The target is a BppU N-terminal domain-containing protein, or possibly one domain of it.

Target sequence: MAGLHNVEIIQGSTFTLEIQWKDASDTPISLDGMLINMQIRKSFEDNDTPLIDLSLGNGITYTGDIGGMIITIPANITRNLKQSTAKYDIEITNGDQVINLLRGNVNIIGEITR

Starting nanobody, numbered sequentially along its chain: QVQLVESGGGLVQAGGSLRLSCAASGFTDNIVMMYWYRQAPGKEREWVAAILVADDSARYADSVKGRFTISRDNAKNTVYLQMNSLKPEDTAVYYCNVEEFSPGPGGRNYWGQGTQVTVSA

Structure prediction before any mutation:
């Protein structure tokens, strides 16, 4: 779904997010030939370095469904993220067009079970 | 250094089966996904299947769903592709690929040299 969607990352747990890109008629859109990028950044304006910087072949892969992708951040990486609120977006690049597929807040929360 | 060695390719008649193996060594703790890709002559390399290291969950391209199964043996650090009900359009060089995750843009993908699968009509 394109639009605003907030997520949680639990420290020490594998984070996964499955997405299927669809048009306004709810029809899946092919990802063939497109670049996919996702960044997670702190809310501070002066931070130019993302906390997490994902792409196809680095944390993003196909689900097998048309328009389908799965985002994965492994547990040993989430364990090292500090508790905070961050922002993310997912961009699709098709030639000269850049489409913001999804965006929102990332709430990074501590693990309770150790 | 990461090394990937594919095996199990060959010539098979349509409707037959093959099992590919990819023996992997030299990995770090950041391996997150293992993949099979294939490339037919004159075609772009295409994704076939993926397995998530954390829980062994699998994903498949539509063209192979129900016919191919990806699996892993973590004791031997080996990924497999069981190919059933093979069709001539499955003819390709099959490549193993392993994704080493990086929180920044420096993630690494390691490729084997490939194994040929040929399916005769």
């Amino acid at each position: 779904m394109a639009g605003l969607h907030n997520v949680e990352i639990i420290q020490g747990s594998t984070f996964t997010l499955e997405i299927q890109w669809k048009d306004a008629s709810d029809t899946p859109i092919s990802l063939d030939g497109m670049l996919i990028n996702m960044q997670i950044r702190k809310s501070f304006e002066d931070n130019d370095t993302p906390l997490i910087d994902l792409s196809l072949g680095n944390g993003i892969t196909y689900t097998g469904d048309i328009g389908g992708m799965i985002i994965t951040i492994p547990a040993n990486i989430t364990r090292n993220l500090k508790q905070s609120t961050a922002k993310y977006d997912i961009e699709i690049t098709n030639g000269d067009q850049v489409i913001n597929l999804l965006r929102g807040n990332v709430n990074i929360i501590g693990e309770i079970t150790r | 250094q990461v090394q990937l060695v594919e095996s199990g390719g060959g010539l098979v008649q349509a409707g037959g089966s093959l099992r590919l193996s990819c023996a992997a060594s030299g990995f770090t703790d950041n391996i997150v996904m293992m993949y099979w890709y294939r490339q037919a002559p004159g075609k772009e390399r295409e994704w076939v299947a993926a397995i998530l290291v954390a829980d062994d969950s699998a994903r498949y391209a539509d063209s192979v769903k129900g016919r191919f199964t990806i699996s892993r043996d973590n004791a031997k650090n080996t990924v497999y592709l069981q190919m059933n009900s093979l069709k001539p359009e499955d003819t390709a060089v099959y490549y193993c690929n392993v994704e080493e995750f990086s929180p920044g843009p420096g993630g690494r993908n390691y490729w084997g040299q490939g194994t040929q699968v040929t399916v005769s009509a």

All structures here are computed, so every effect on binding is a prediction rather than a measurement.

## Candidate 1: D29E

The D29E variant, altered in the binder's CDR1, is predicted to associate with the target about as readily as the starting nanobody. D29 only grazes the target's helical residue N76, whereas glutamate, one methylene longer, rests against it. The added contact appears to be worth little, and the starting sequence remains the working design.

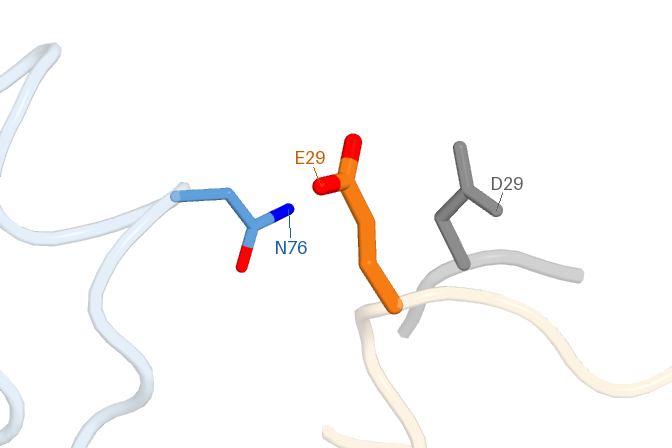
D29E near target N76, with the old side chain in gray, the new one in orange and target residues in blue. These views use one predicted model apiece and draw its polar contacts as dashes; the description keeps to bonds found in a majority of the models.

## Candidate 2: N109Y

Modeling suggests that N109Y, in CDR3, greatly loosens binding relative to the working design. N109 hydrogen bonds to the backbone of G57 in a target loop. With tyrosine, the binder has no reliable modeled placement. The long phenolic side chain may be unable to fit while supplying that bond. N109 stays.

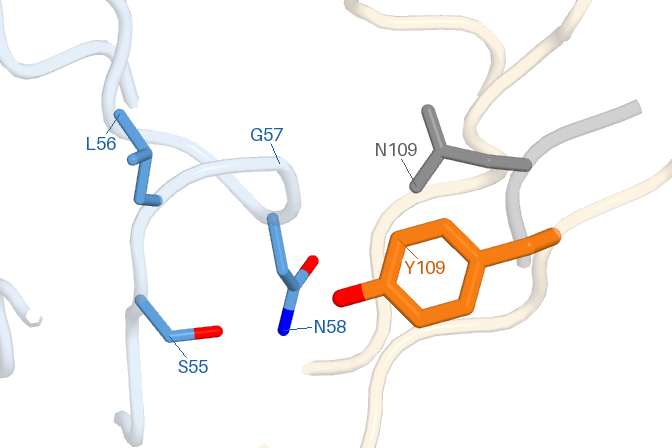
N109Y with target S55, L56, G57 and N58.

## Candidate 3: E99D

E99D, also in CDR3, is expected to weaken binding. E99 lies against target G57 and N58 and hydrogen bonds to the backbone of N58 and G59. Aspartate keeps the charge but may fall short of this loop, although the variant's position on the target is too uncertain to tell. The substitution is dropped.

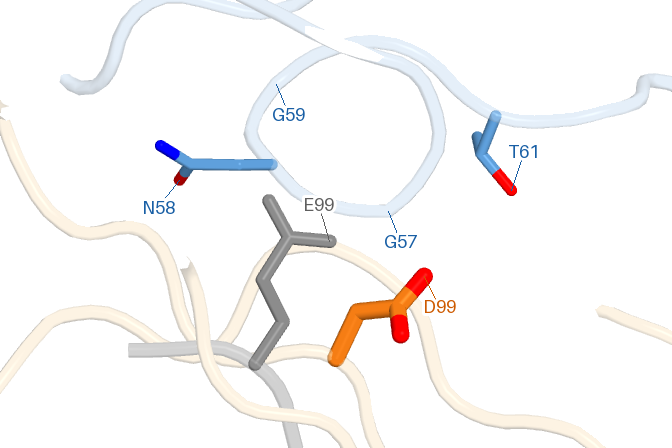
E99D with target G57, N58, G59 and T61.

## Candidate 4: R59H

Introducing R59H into CDR2 should make little difference to predicted binding. R59 forms a salt bridge with target E18 and contacts T63. Histidine gives up the bridge, keeps T63 and adds I70, while the binder's L52 loses contact with target T72. The new ring contact may offset these losses, but with no net gain the working design keeps R59.

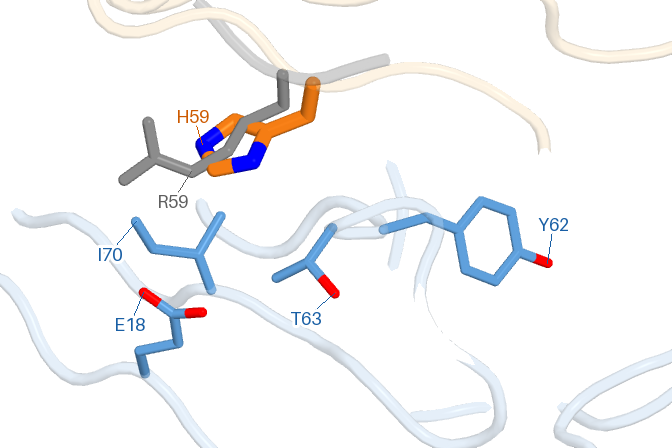
R59H with target E18, Y62, T63 and I70.

## Candidate 5: R59Q

At the same position, the R59Q variant is predicted to associate far less readily than the working design, and its model settles on no dependable arrangement. Loss of the salt bridge to target E18 cannot be the whole explanation, since histidine does without it. Neutral, flexible glutamine perhaps offers neither arginine's ion pair nor histidine's flat packing surface. It is not adopted.

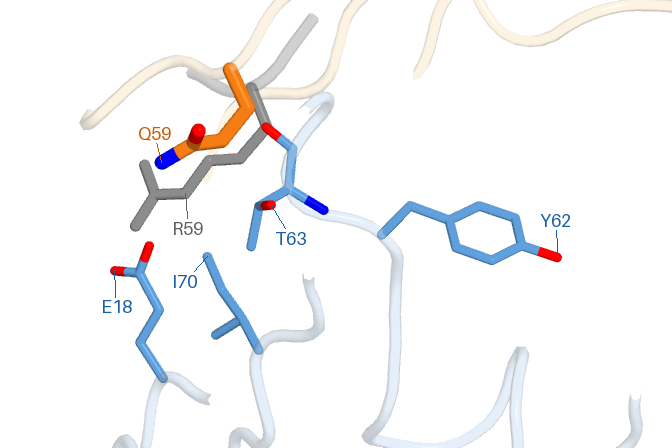
R59Q with target E18, Y62, T63 and I70.

## Candidate 6: N109H

The modeled complex suggests that N109H, in CDR3, tightens binding substantially. Histidine preserves asparagine's hydrogen bond to the backbone of target G57 and also lies against that residue. Glycine has no side chain, which leaves its backbone accessible to a ring. Compact imidazole seems able to bond and pack at once, where the longer tyrosine may not. This candidate becomes the working design.

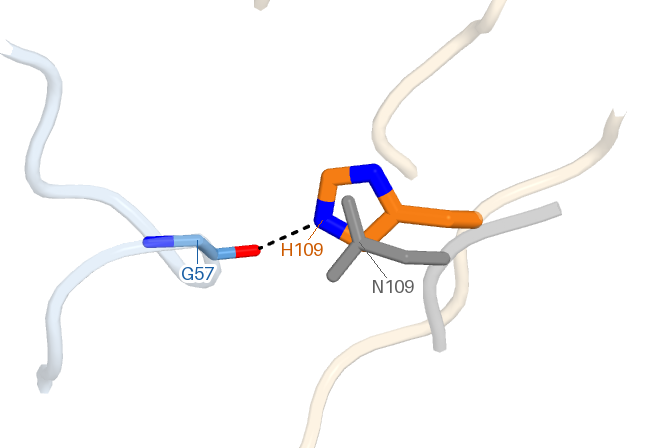
N109H beside target G57.

## Candidate 7: D29E

On this new background, D29E in CDR1 is expected to leave binding essentially as it is. D29 now contacts target N76, and glutamate retains that contact while forming a salt bridge with target R79. Ion pairs between flexible surface side chains often repay little more than the cost of shedding water and losing mobility, which may apply here. D29 is retained.

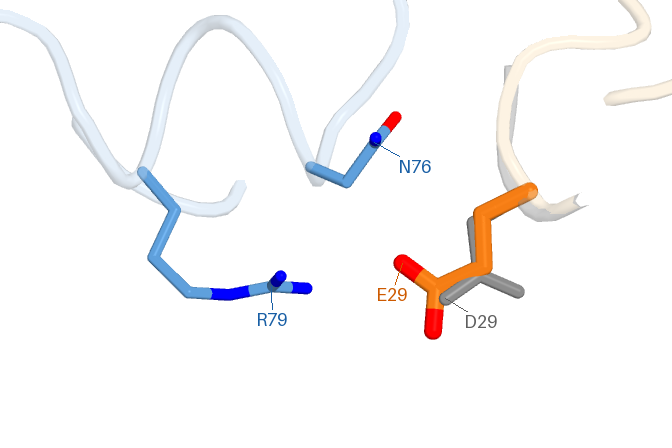
D29E with target N76 and R79.

## Candidate 8: S102Y

Adding S102Y to CDR3 should make binding much weaker, by prediction. Both serine and tyrosine hydrogen bond to target N58 through their own backbone, so the ring brings no new contact. Meanwhile the neighboring binder residue, F101, loses contact with target I73. The extra bulk may disturb how the CDR3 loop sits, and the substitution is set aside.

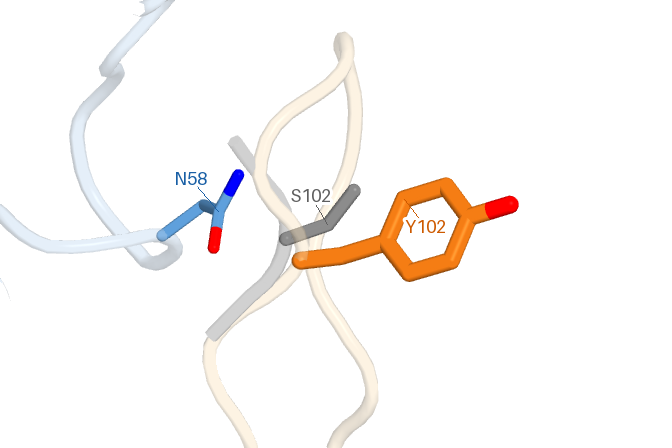
S102Y beside target N58.

## Candidate 9: M33F

The M33F variant, altered in CDR1, is predicted to associate far more readily than the working design. Methionine contacts only target T61. Phenylalanine spans G59, T61, I70 and T72, reaching across neighboring strands. A broad, rigid ring plausibly covers the isoleucine and the threonine methyl groups better than a slender, flexible chain does. The gain comes even though the binder's E99 loses its hydrogen bond to the backbone of target N58. M33F joins N109H in the working design.

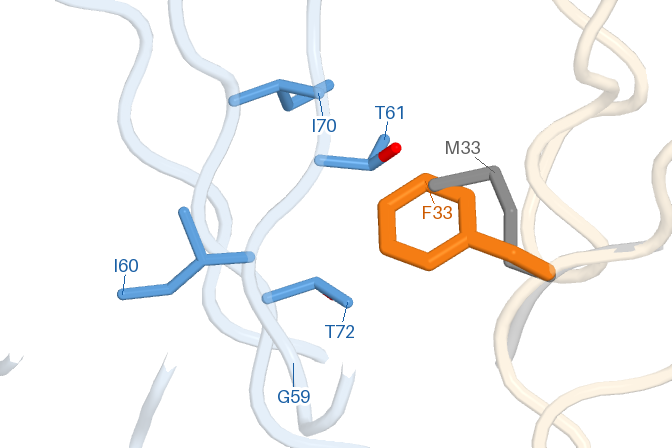
M33F with target G59, I60, T61, I70 and T72.

## Candidate 10: L52P

Modeling indicates that L52P, in CDR2, loosens binding sharply. Leucine rests on the target's strand residue T72, whereas proline makes no lasting contact with the target. Proline also removes a backbone NH and restricts the chain, so it may distort CDR2. The binder's E99 regains its bond to the backbone of target N58, evidently without making up the loss. L52 stays.

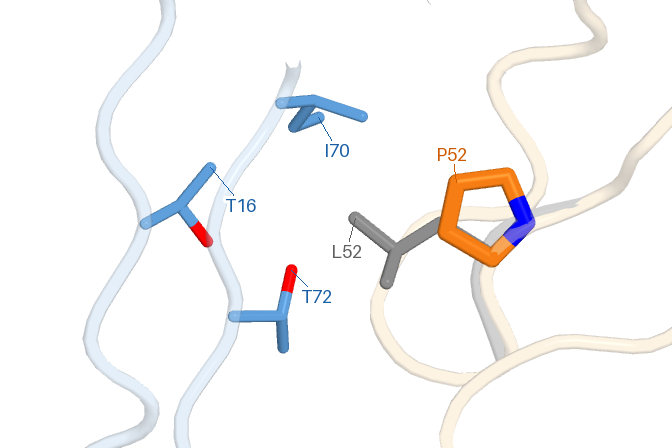
L52P with target T16, I70 and T72.

## Candidate 11: E99Q

E99Q, in CDR3, is expected to weaken binding considerably. Like glutamate, glutamine contacts target G57 and N58 and hydrogen bonds to the backbone of G59. It even adds a bond to the backbone of G57, although the binder's F101 loses contact with target N58. These changes do not readily explain so large a decline. Together with E99D, the result suggests that both charge and reach matter, and E99 is kept.

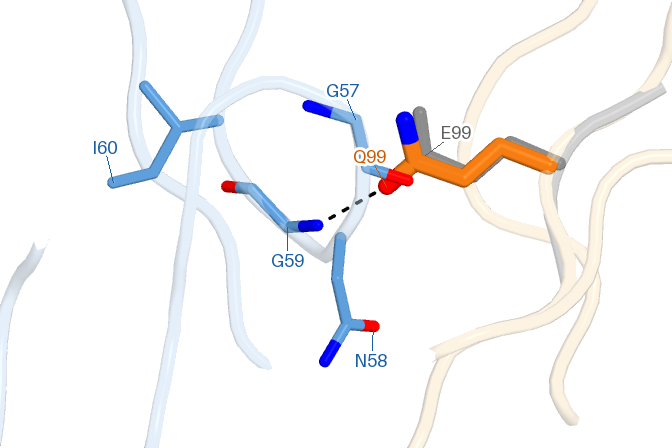
E99Q with target G57, N58, G59 and I60.

## Candidate 12: G107S

Placing G107S in CDR3 should make binding weaker in the model. Glycine scarcely reaches target N58, while serine sits against it, and the binder's E99 recovers its bond to that residue's backbone. The contacts therefore do not account for the outcome. Glycine may permit a loop conformation that serine makes costly, and it remains in the working design.

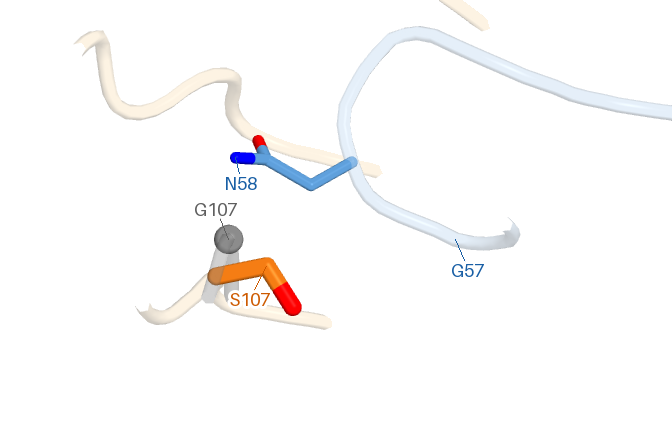
G107S with target G57 and N58.

## Candidate 13: S102N

The S102N variant, altered in CDR3, is predicted to associate about as readily as the working design. The hydrogen bond from the binder's backbone to target N58 persists, and the amide adds no contact. Set beside S102Y, this suggests that the position accepts a small polar side chain more easily than a large ring. S102 is retained.

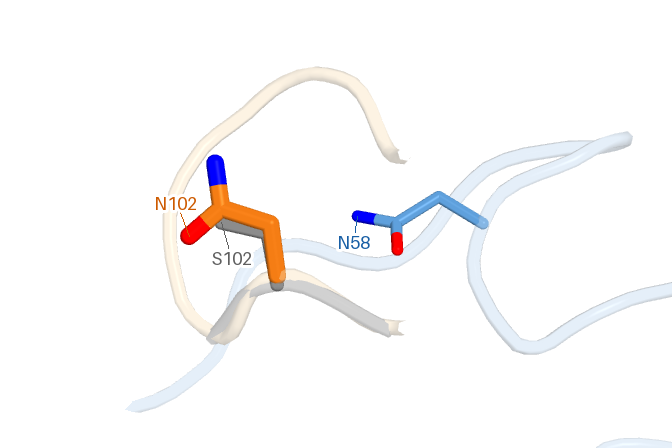
S102N beside target N58.

## Candidate 14: Y35F

The modeled complex suggests that Y35F, in CDR1, leaves binding practically unchanged. In the working design, Y35 both contacts target T61 and hydrogen bonds to it. Phenylalanine keeps the contact without the bond, so the hydroxyl appears dispensable, perhaps because water serves T61 about equally well. The working design keeps Y35.

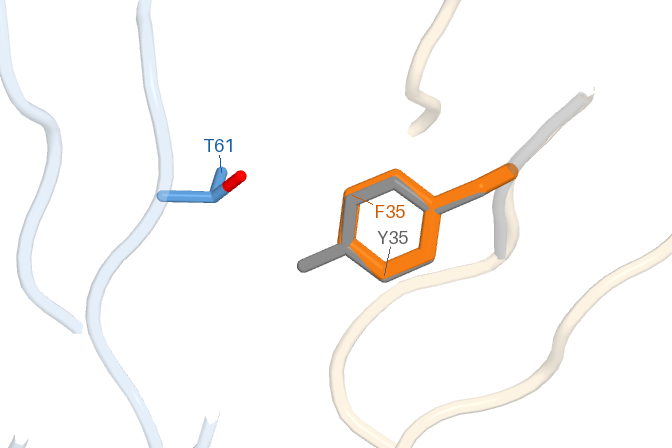
Y35F beside target T61.

## Candidate 15: D29E

With H109 and F33 both in place, D29E in CDR1 is expected to have little effect on binding. Either acid contacts target N76, and this model shows no salt bridge to target R79. Across three backgrounds, the length of this side chain seems to matter little. D29 stays.

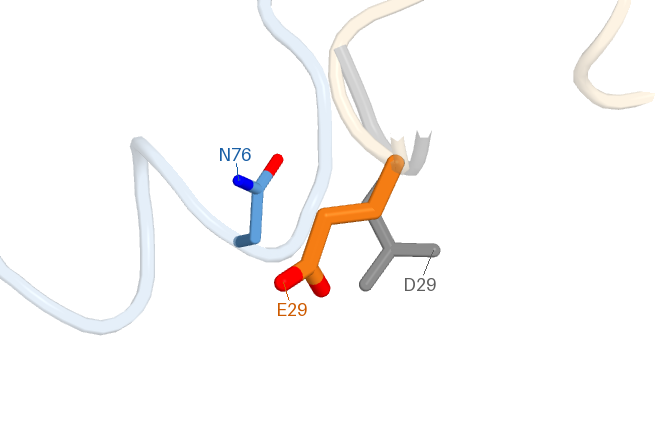
D29E beside target N76.

## Candidate 16: E99Y

Adding E99Y to CDR3 should make predicted binding far weaker. Glutamate fits against target G57 and N58 and bonds to the backbone of G59, whereas the tyrosine variant cannot be placed on the target with any certainty. Tyrosine removes the charge and adds bulk, in keeping with the inference that this site prefers a carboxylate of glutamate's length. It is not carried forward.

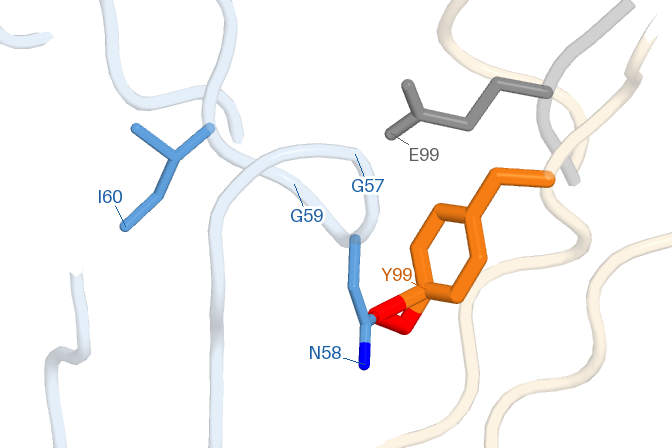
E99Y with target G57, N58, G59 and I60.

## The resulting design

The best design carries M33F and N109H. It is predicted to bind far better than the starting nanobody, and its interface is modeled with confidence.

Final sequence: QVQLVESGGGLVQAGGSLRLSCAASGFTDNIVFMYWYRQAPGKEREWVAAILVADDSARYADSVKGRFTISRDNAKNTVYLQMNSLKPEDTAVYYCNVEEFSPGPGGRHYWGQGTQVTVSA

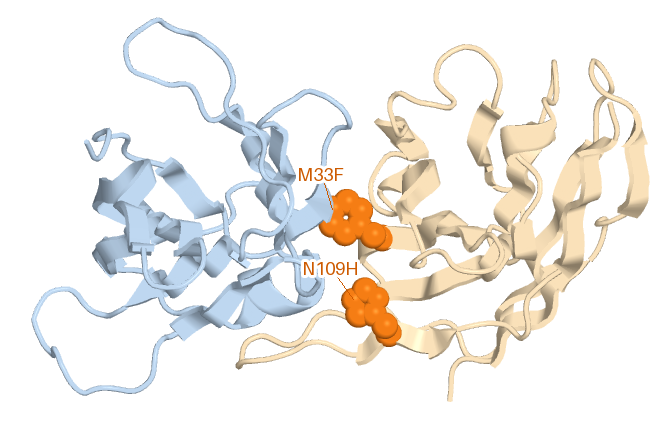
The whole final complex, with the target in pale blue, the binder in pale orange and the side chains of substitutions M33F and N109H as orange spheres.

## What this target wants from a binder

The predictions favor rings that extend an existing contact. At binder position 33, phenylalanine covers the target surface formed by G59, T61, I70 and T72, with L52 also resting on T72. At position 109, histidine both packs against target G57 and bonds to its backbone.

Along the target loop from G57 to G59, the models favor glutamate at binder position 99 over every replacement tried, a small polar residue at 102 and glycine at 107. Binder position 59 accepts arginine, which pairs with target E18, or histidine, which contacts I70. Position 35 accepts tyrosine or phenylalanine against target T61, and position 29 accepts either acid.

Other modeled contacts are untested by substitution. The binder's F101 lies against a largely hydrophobic patch that includes target L54, I73, P74 and I77, and P103 shares a backbone hydrogen bond with target D53. In the framework, W47 contacts target Y62 and G64, and K65 pairs with target D65.

The predictions argue against tyrosine at binder positions 99, 102 and 109, shortening or neutralizing E99, glutamine at 59, proline at 52 and serine at 107. They also caution against assuming that an added polar contact is a gain, since neither the extra salt bridge of D29E nor the extra hydrogen bond of E99Q brings a predicted improvement.